User: The target is the anti-anti-sigma factor from Actinomadura luteofluorescens: MIVVTAVLNVAAQRHGSWRVLVVSGDLDVATAPRLVDYLAGASWTDPPPRIALELSGLRFCGAAGLRAFVDGWERAASLGGDLVLVAPPRRVVEFLGIFRADHITIADAVTDLPQ
The starting nanobody, numbered sequentially like the target, is: EVQLVESGGGLVQPGGSLRLSCAASGRTTSSMYFGWFRQAPGKGRELVASISLSDGSTYYPDSVEGRFTISRDNAKRMVYLQMNSLRAEDTAVYYCAAFEMSDDPGISEYWGQGTQVTVSS

Predicted complex (target, then binder):
Amino acid sequence: MIVVTAVLNVAAQRHGSWRVLVVSGDLDVATAPRLVDYLAGASWTDPPPRIALELSGLRFCGAAGLRAFVDGWERAASLGGDLVLVAPPRRVVEFLGIFRADHITIADAVTDLPQ
Amino acid sequence: EVQLVESGGGLVQPGGSLRLSCAASGRTTSSMYFGWFRQAPGKGRELVASISLSDGSTYYPDSVEGRFTISRDNAKRMVYLQMNSLRAEDTAVYYCAAFEMSDDPGISEYWGQGTQVTVSS
């Protein structure tokens, strides 16, 4: 039996003052650590961080993914910055409401991010 | 496992009120969240209210602002949706759903079969 491993891709870009992480694939307990590493290793030493997670290519997001979003937001906010979700799947938006993480800002497109 | 059964749907005039009920059976825990969703013909499903069973905190999207109220009765294993000032655009099948977050499998979700709400003059 061939088991297909969950795949997550993260590509870093810049849009003005925003560091944009384009996230695609499956975000679950096996792959979330990769996103967490990107969030931890990047511009956290250059506050205030302005991080946008571009999620239009996200196929799946489990509990570990939601925790990564919340923890990333809390870290950015503690440094005077922000973390924004761009084009999240509808299911992610619903889960933010259900699990009371609706304080995280959602944008429709990277071009909508304030400069 | 949790089974959910909705009731209370029906036909109502614009400006009217309706109360939906969701009866839960099986395993329920205080760590669960319940939500009401709706799906109108030709549209996607949308969350209209949620409640935490542990502390009763609630969430509502802007589309139902001030008109809908979710509540719970843990002893009776019931969740309710009070809908006031109903409009034609509220016409939809309404679903009760339960959610539990776990590290191992992620998010468990359980859905009812739905109850029709029709708002027409």

Expert: All structures and binding effects here are computed, and would need experiments to confirm them.

User: Would S50W, T58Q and I107H in the nanobody disrupt binding to the target?

Expert: Yes, predicted binding is severely disrupted. In the starting design, CDR2 residue S50 grazes target G97 and I98, T58 makes a backbone hydrogen bond to target R100, and CDR3 residue I107 rests against target A63, F95 and F99. The mutant cannot be placed reliably. Tryptophan may crowd the interface and histidine may suit the hydrophobic patch poorly, but their effects cannot be separated. The starting design remains the template.

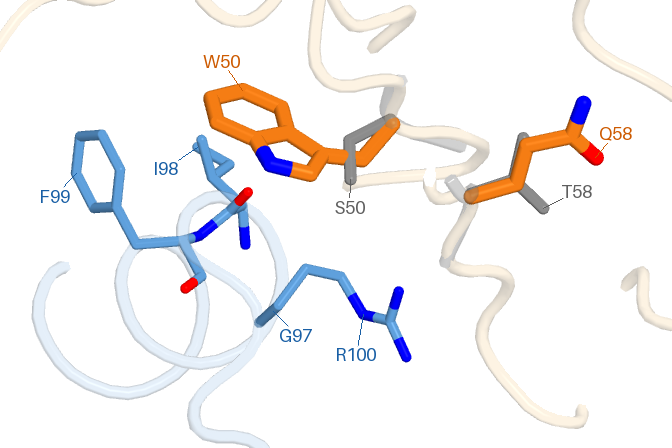
S50W and T58Q overlaid on the earlier pose near target G97, I98, F99 and R100, with old side chains gray, new ones orange and target residues blue. These views use one predicted model apiece and draw its polar contacts as dashes; the discussion ignores those that don't recur across predictions.

User: Does the nanobody bind better with T58I and Y59E?

Expert: No, it is predicted to bind far worse, with no dependable pose. Binder Y59 lies against target G97 and D102. Glutamate would remove that ring and put a negative charge near the aspartate, a plausible penalty, though T58I may contribute too.

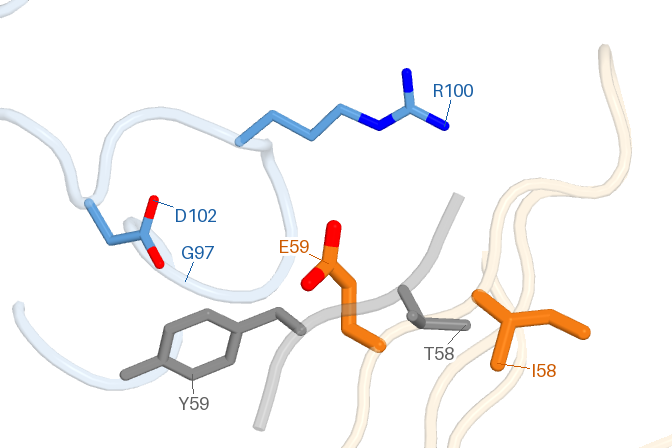
Y59E and T58I beside target G97, R100 and D102.

User: Identify the impact of Y59H and G106K on binding strength.

Expert: Computed binding strength decreases sharply, and the pose is uncertain. Histidine offers a smaller, more polar ring to target G97 and D102, while lysine adds a long charged chain where binder G106 only brushes target A63. Either could be responsible.

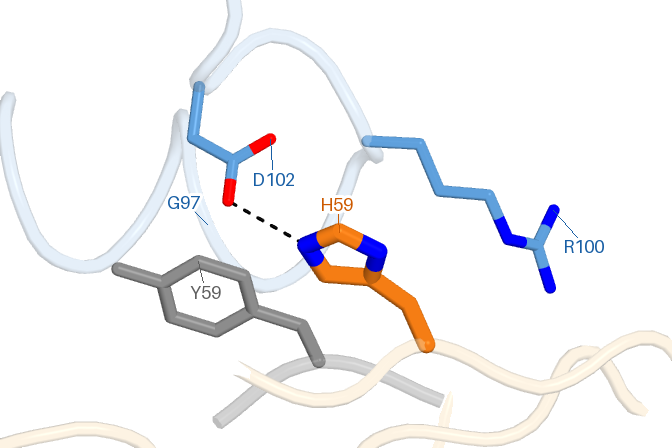
Y59H beside target G97, R100 and D102.

User: Suppose I introduce L53G, M101L and D103E. What happens to binding?

Expert: Predicted binding decreases. In the template, L53 has no stable target contact, M101 nestles against target A63, L66, R67 and F99, and D103 forms a salt bridge with target R67. Branched leucine might fit less well than flexible methionine, but without a trustworthy pose the cause stays open.

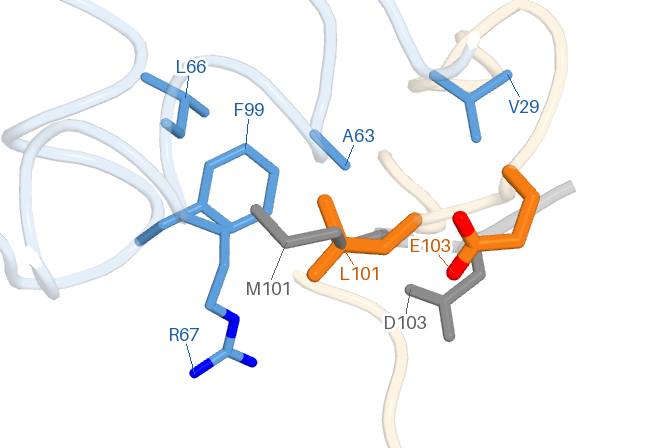
M101L and D103E with target V29, A63, L66, R67 and F99.

User: So if I introduce S50N, does binding go down?

Expert: Yes, it is predicted to drop. Where serine made only glancing contact, asparagine hydrogen-bonds to target R100 and the backbone of target I98, and binder S57 gains a backbone hydrogen bond to that arginine. However, binder Y33 loses its packing against target I98, as does binder Y59 against target G97. The new bonds may not repay the cost of accommodating a larger polar group.

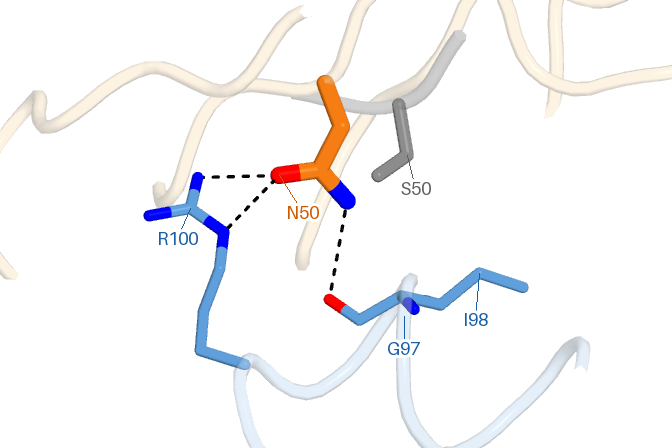
S50N near target G97, I98 and R100.

User: Should F34V with D103E be considered a gain-of-binding mutant?

Expert: Yes, it gains predicted binding and becomes the template. Position 34 in CDR1 has no persistent target contact before or after, and E103 loses the salt bridge that D103 made with target R67. Meanwhile, framework L47 gains packing and a backbone hydrogen bond with target E94. The benefit may therefore be indirect, through a shift in how the nanobody sits.

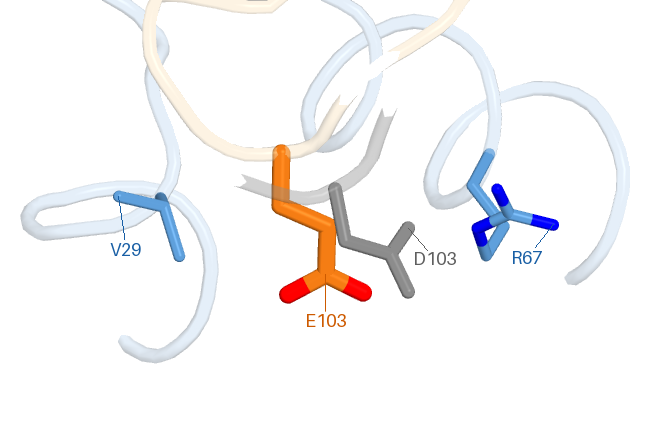
D103E with target V29 and R67.

User: Would Y59L, G106F and I107V disrupt binding?

Expert: Yes, modelled binding is badly disrupted, and no reliable pose emerges. Y59L removes the ring lying against target G97 and D102, G106F adds bulk beside target A63, and I107V shortens a side chain touching target A63, F95 and F99. Hydrophobic character alone seems insufficient, perhaps because shape matters too.

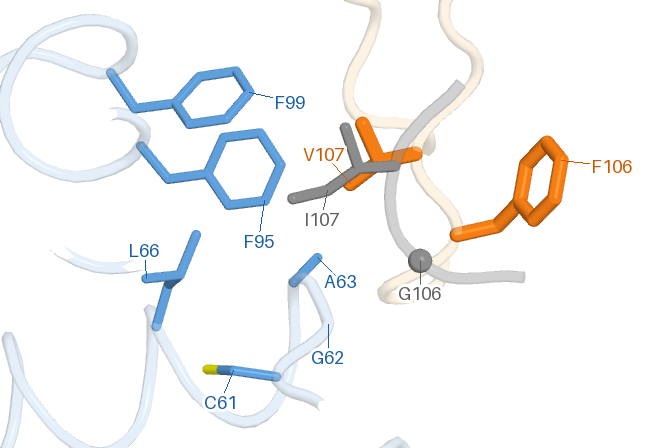
I107V and G106F overlaid on the earlier pose near target A63, L66, F95 and F99.

User: Does the nanobody bind better with F99M in its CDR3?

Expert: No, predicted binding is worse. Binder F99 touches target F95, I98 and F99, whereas methionine keeps only the I98 contact. Losing both target aromatic rings is the likely cost.

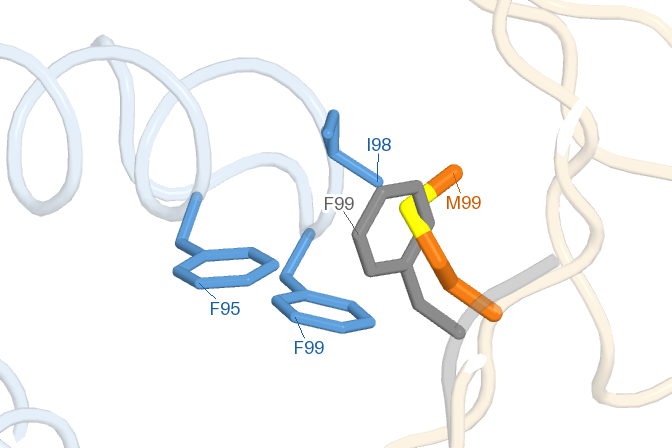
Binder F99M against target F95, I98 and F99.

User: Identify the impact of G106K alone.

Expert: Predicted binding strength is essentially unaffected, so the template keeps glycine. The faint contact with target A63 disappears, and lysine finds no lasting partner. This tolerance points to Y59H as the likelier problem in the earlier pair, although the template has since changed.

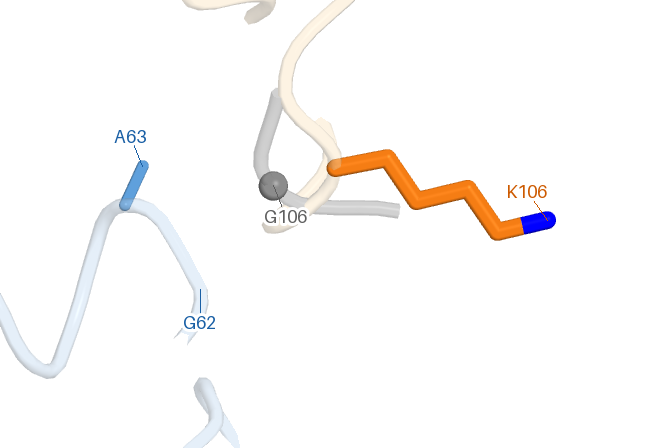
G106K near target G62 and A63.

User: Say I introduce S50H, S102Y and E103Q. What happens to binding?

Expert: Expected binding decreases steeply. In this template, S50 sits against target I98, S102 skims target A63, and E103 has no regular partner. Two large rings replacing serines could crowd the interface, but the pose is too uncertain to tell.

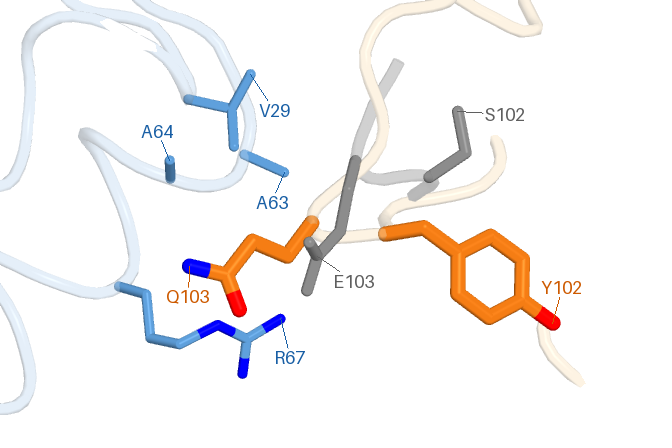
E103Q and S102Y overlaid on the earlier pose near target V29, A63, A64 and R67.

User: So if I introduce S50D, G106Q and E109T, does binding go down?

Expert: Yes, predicted binding drops a long way, leaving no credible pose. Threonine cannot preserve binder E109's salt bridge with target R91, and S50D would put a charge against hydrophobic target I98. Both seem likelier causes than G106Q, since that position beside target A63 tolerates lysine.

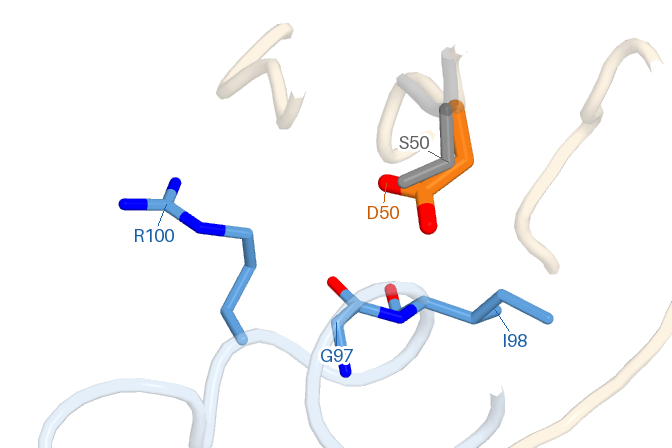
S50D overlaid on the earlier pose near target G97, I98 and R100.

User: Should F99L, G106R and E109D together count as a gain of binding?

Expert: No, the computed loss is large, and the mutant's placement is unresolved. Leucine replaces the binder ring touching target F95, I98 and F99, and arginine adds bulk near target A63. Aspartate keeps the charge at binder position 109 but may be too short to reach target R91. No single substitution can be blamed.

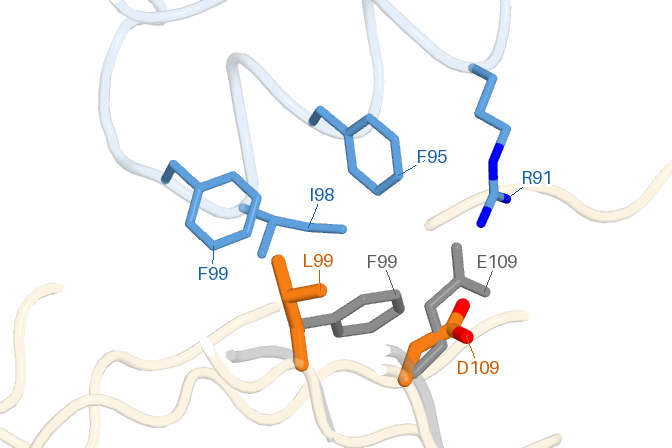
Binder F99L and E109D overlaid on the earlier pose near target R91, F95, I98 and F99.

User: Would the reversion E103D disrupt binding?

Expert: No, predicted binding looks undisturbed, and the template keeps E103. Neither residue holds a target contact here, so the original salt bridge does not return, though binder S50 gains a hydrogen bond to the backbone of target G97. This mutant differs from the start only by F34V, which suggests that F34V supplies the earlier gain.

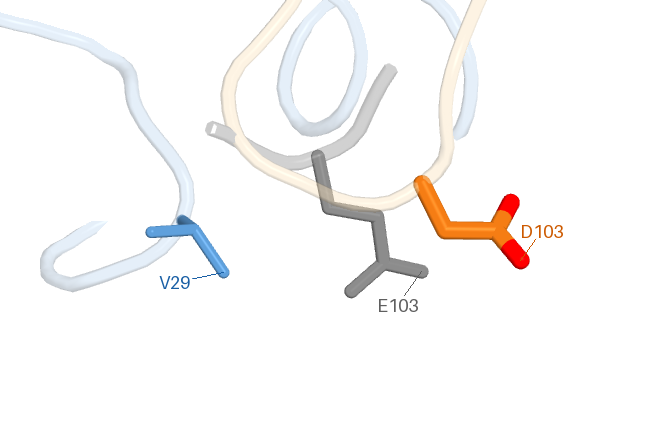
E103D near target V29.

User: Does the nanobody bind better with F99I, P105E and G106K?

Expert: Yes, it is predicted to bind better, and all three enter the template. Binder I99 gives up target I98 but keeps target F95 and F99, the rings that methionine loses. Binder P105 only grazes target F60, whereas E105 forms a salt bridge with target R67. Binder K106 has no stable contact and is neutral alone, so the gain probably comes from F99I, P105E or both.

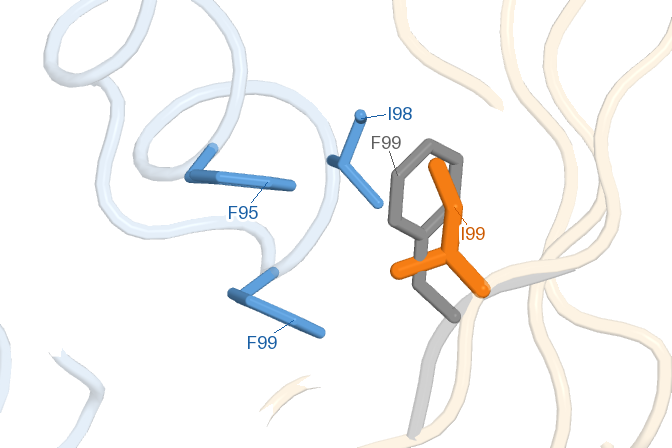
Binder F99I with target F95, I98 and F99.

User: Identify the impact of Y33L and E105D on binding strength.

Expert: Modelled binding strength decreases greatly, with no well-defined pose. Y33L removes the CDR1 ring resting on target I98 and F99, while E105D shortens the side chain reaching target R67. Poorer packing, a weaker salt bridge or both could explain it.

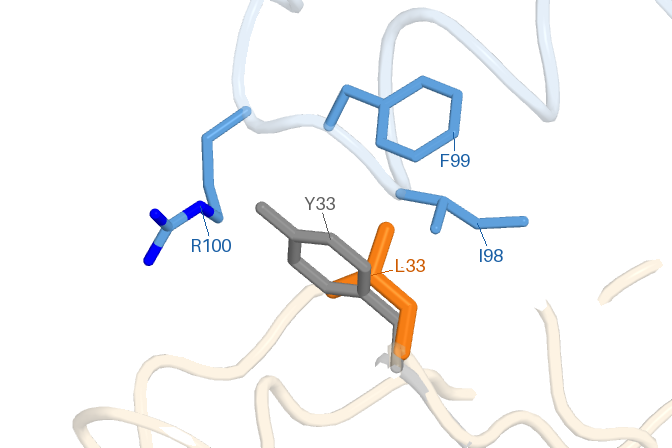
Y33L overlaid on the earlier pose near target I98, F99 and R100.

User: Suppose I introduce S50N on this template. What happens?

Expert: Predicted binding decreases again. Asparagine keeps serine's packing against target I98 and adds a hydrogen bond to target R100. Binder S57 also gains a backbone hydrogen bond to that arginine, and binder I99 picks up target I98. These contacts do not explain the loss, though stripping water from the amide might be costly in both templates.

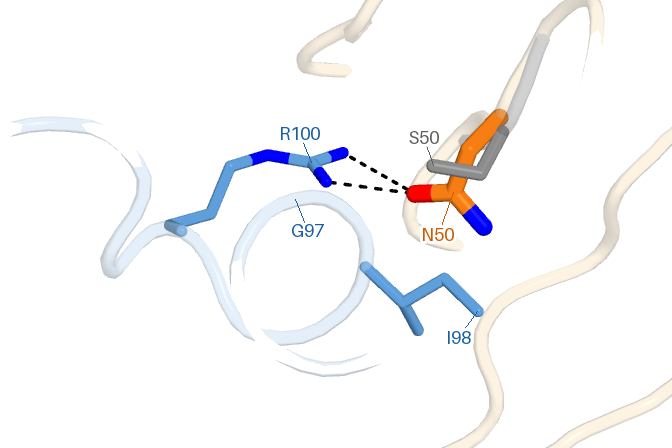
S50N beside target G97, I98 and R100.

User: So if I introduce S57Y, does binding go down?

Expert: No, predicted binding goes up, and S57Y is kept. Serine at this CDR2 position touches and hydrogen-bonds to target R100. Tyrosine still lies against that arginine but hydrogen-bonds to target D102 instead. Its ring plausibly gives the arginine a broader surface while carrying the hydroxyl out to the aspartate.

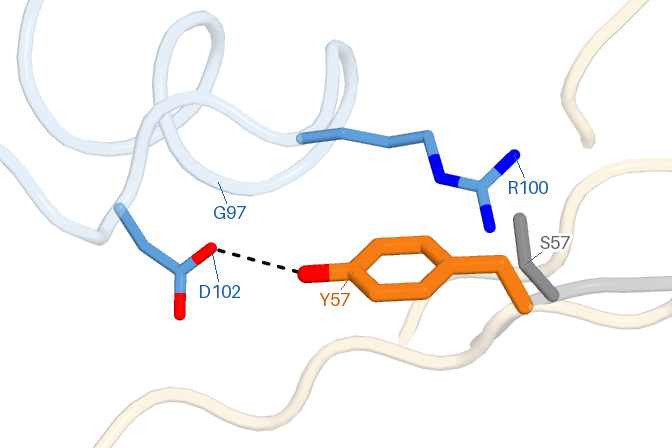
S57Y with target G97, R100 and D102.

User: Which design is best overall, and what does this target want from a binder?

Expert: The best carries F34V, S57Y, F99I, D103E, P105E and G106K, and is predicted to bind far better than the start, with a confidently modelled interface: EVQLVESGGGLVQPGGSLRLSCAASGRTTSSMYVGWFRQAPGKGRELVASISLSDGYTYYPDSVEGRFTISRDNAKRMVYLQMNSLRAEDTAVYYCAAIEMSEDEKISEYWGQGTQVTVSS

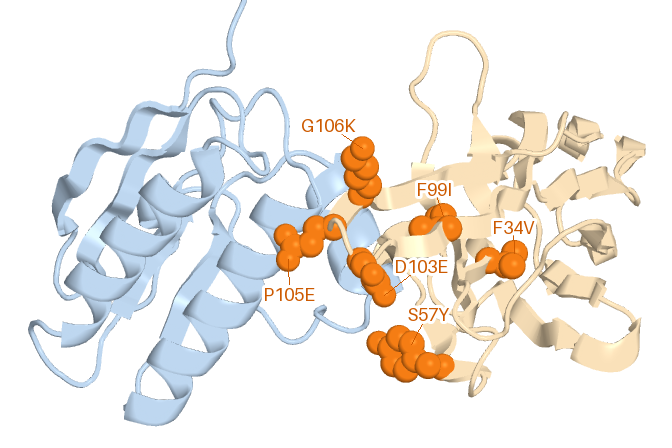
The final complex, with the target pale blue, the binder pale orange and side chains that differ from the start as orange spheres.

The predictions favor close hydrophobic packing over the target's helical residues A63, F95, I98 and F99, supplied by binder Y33, L47, I99, M101 and I107. Binder position 99 appears to need a side chain that reaches both target phenylalanines, as isoleucine and phenylalanine do. Valine is favored at binder position 34, apparently indirectly.

Around that patch, they favor acidic residues facing the target's arginines: binder D55 with R100, E105 with R67 and E109 with R91. Tyrosines at binder positions 57 and 59 suit the stretch holding target G97, R100 and D102. Binder position 103 accepts either acid, and 106 accepts glycine or lysine.

They favor keeping the small serine at binder position 50, where asparagine fares worse despite extra hydrogen bonds, and avoiding methionine at 99. Replacing binder Y33, Y59 or I107, or shortening E105 or E109, also looks risky, though that evidence comes only from combined substitutions.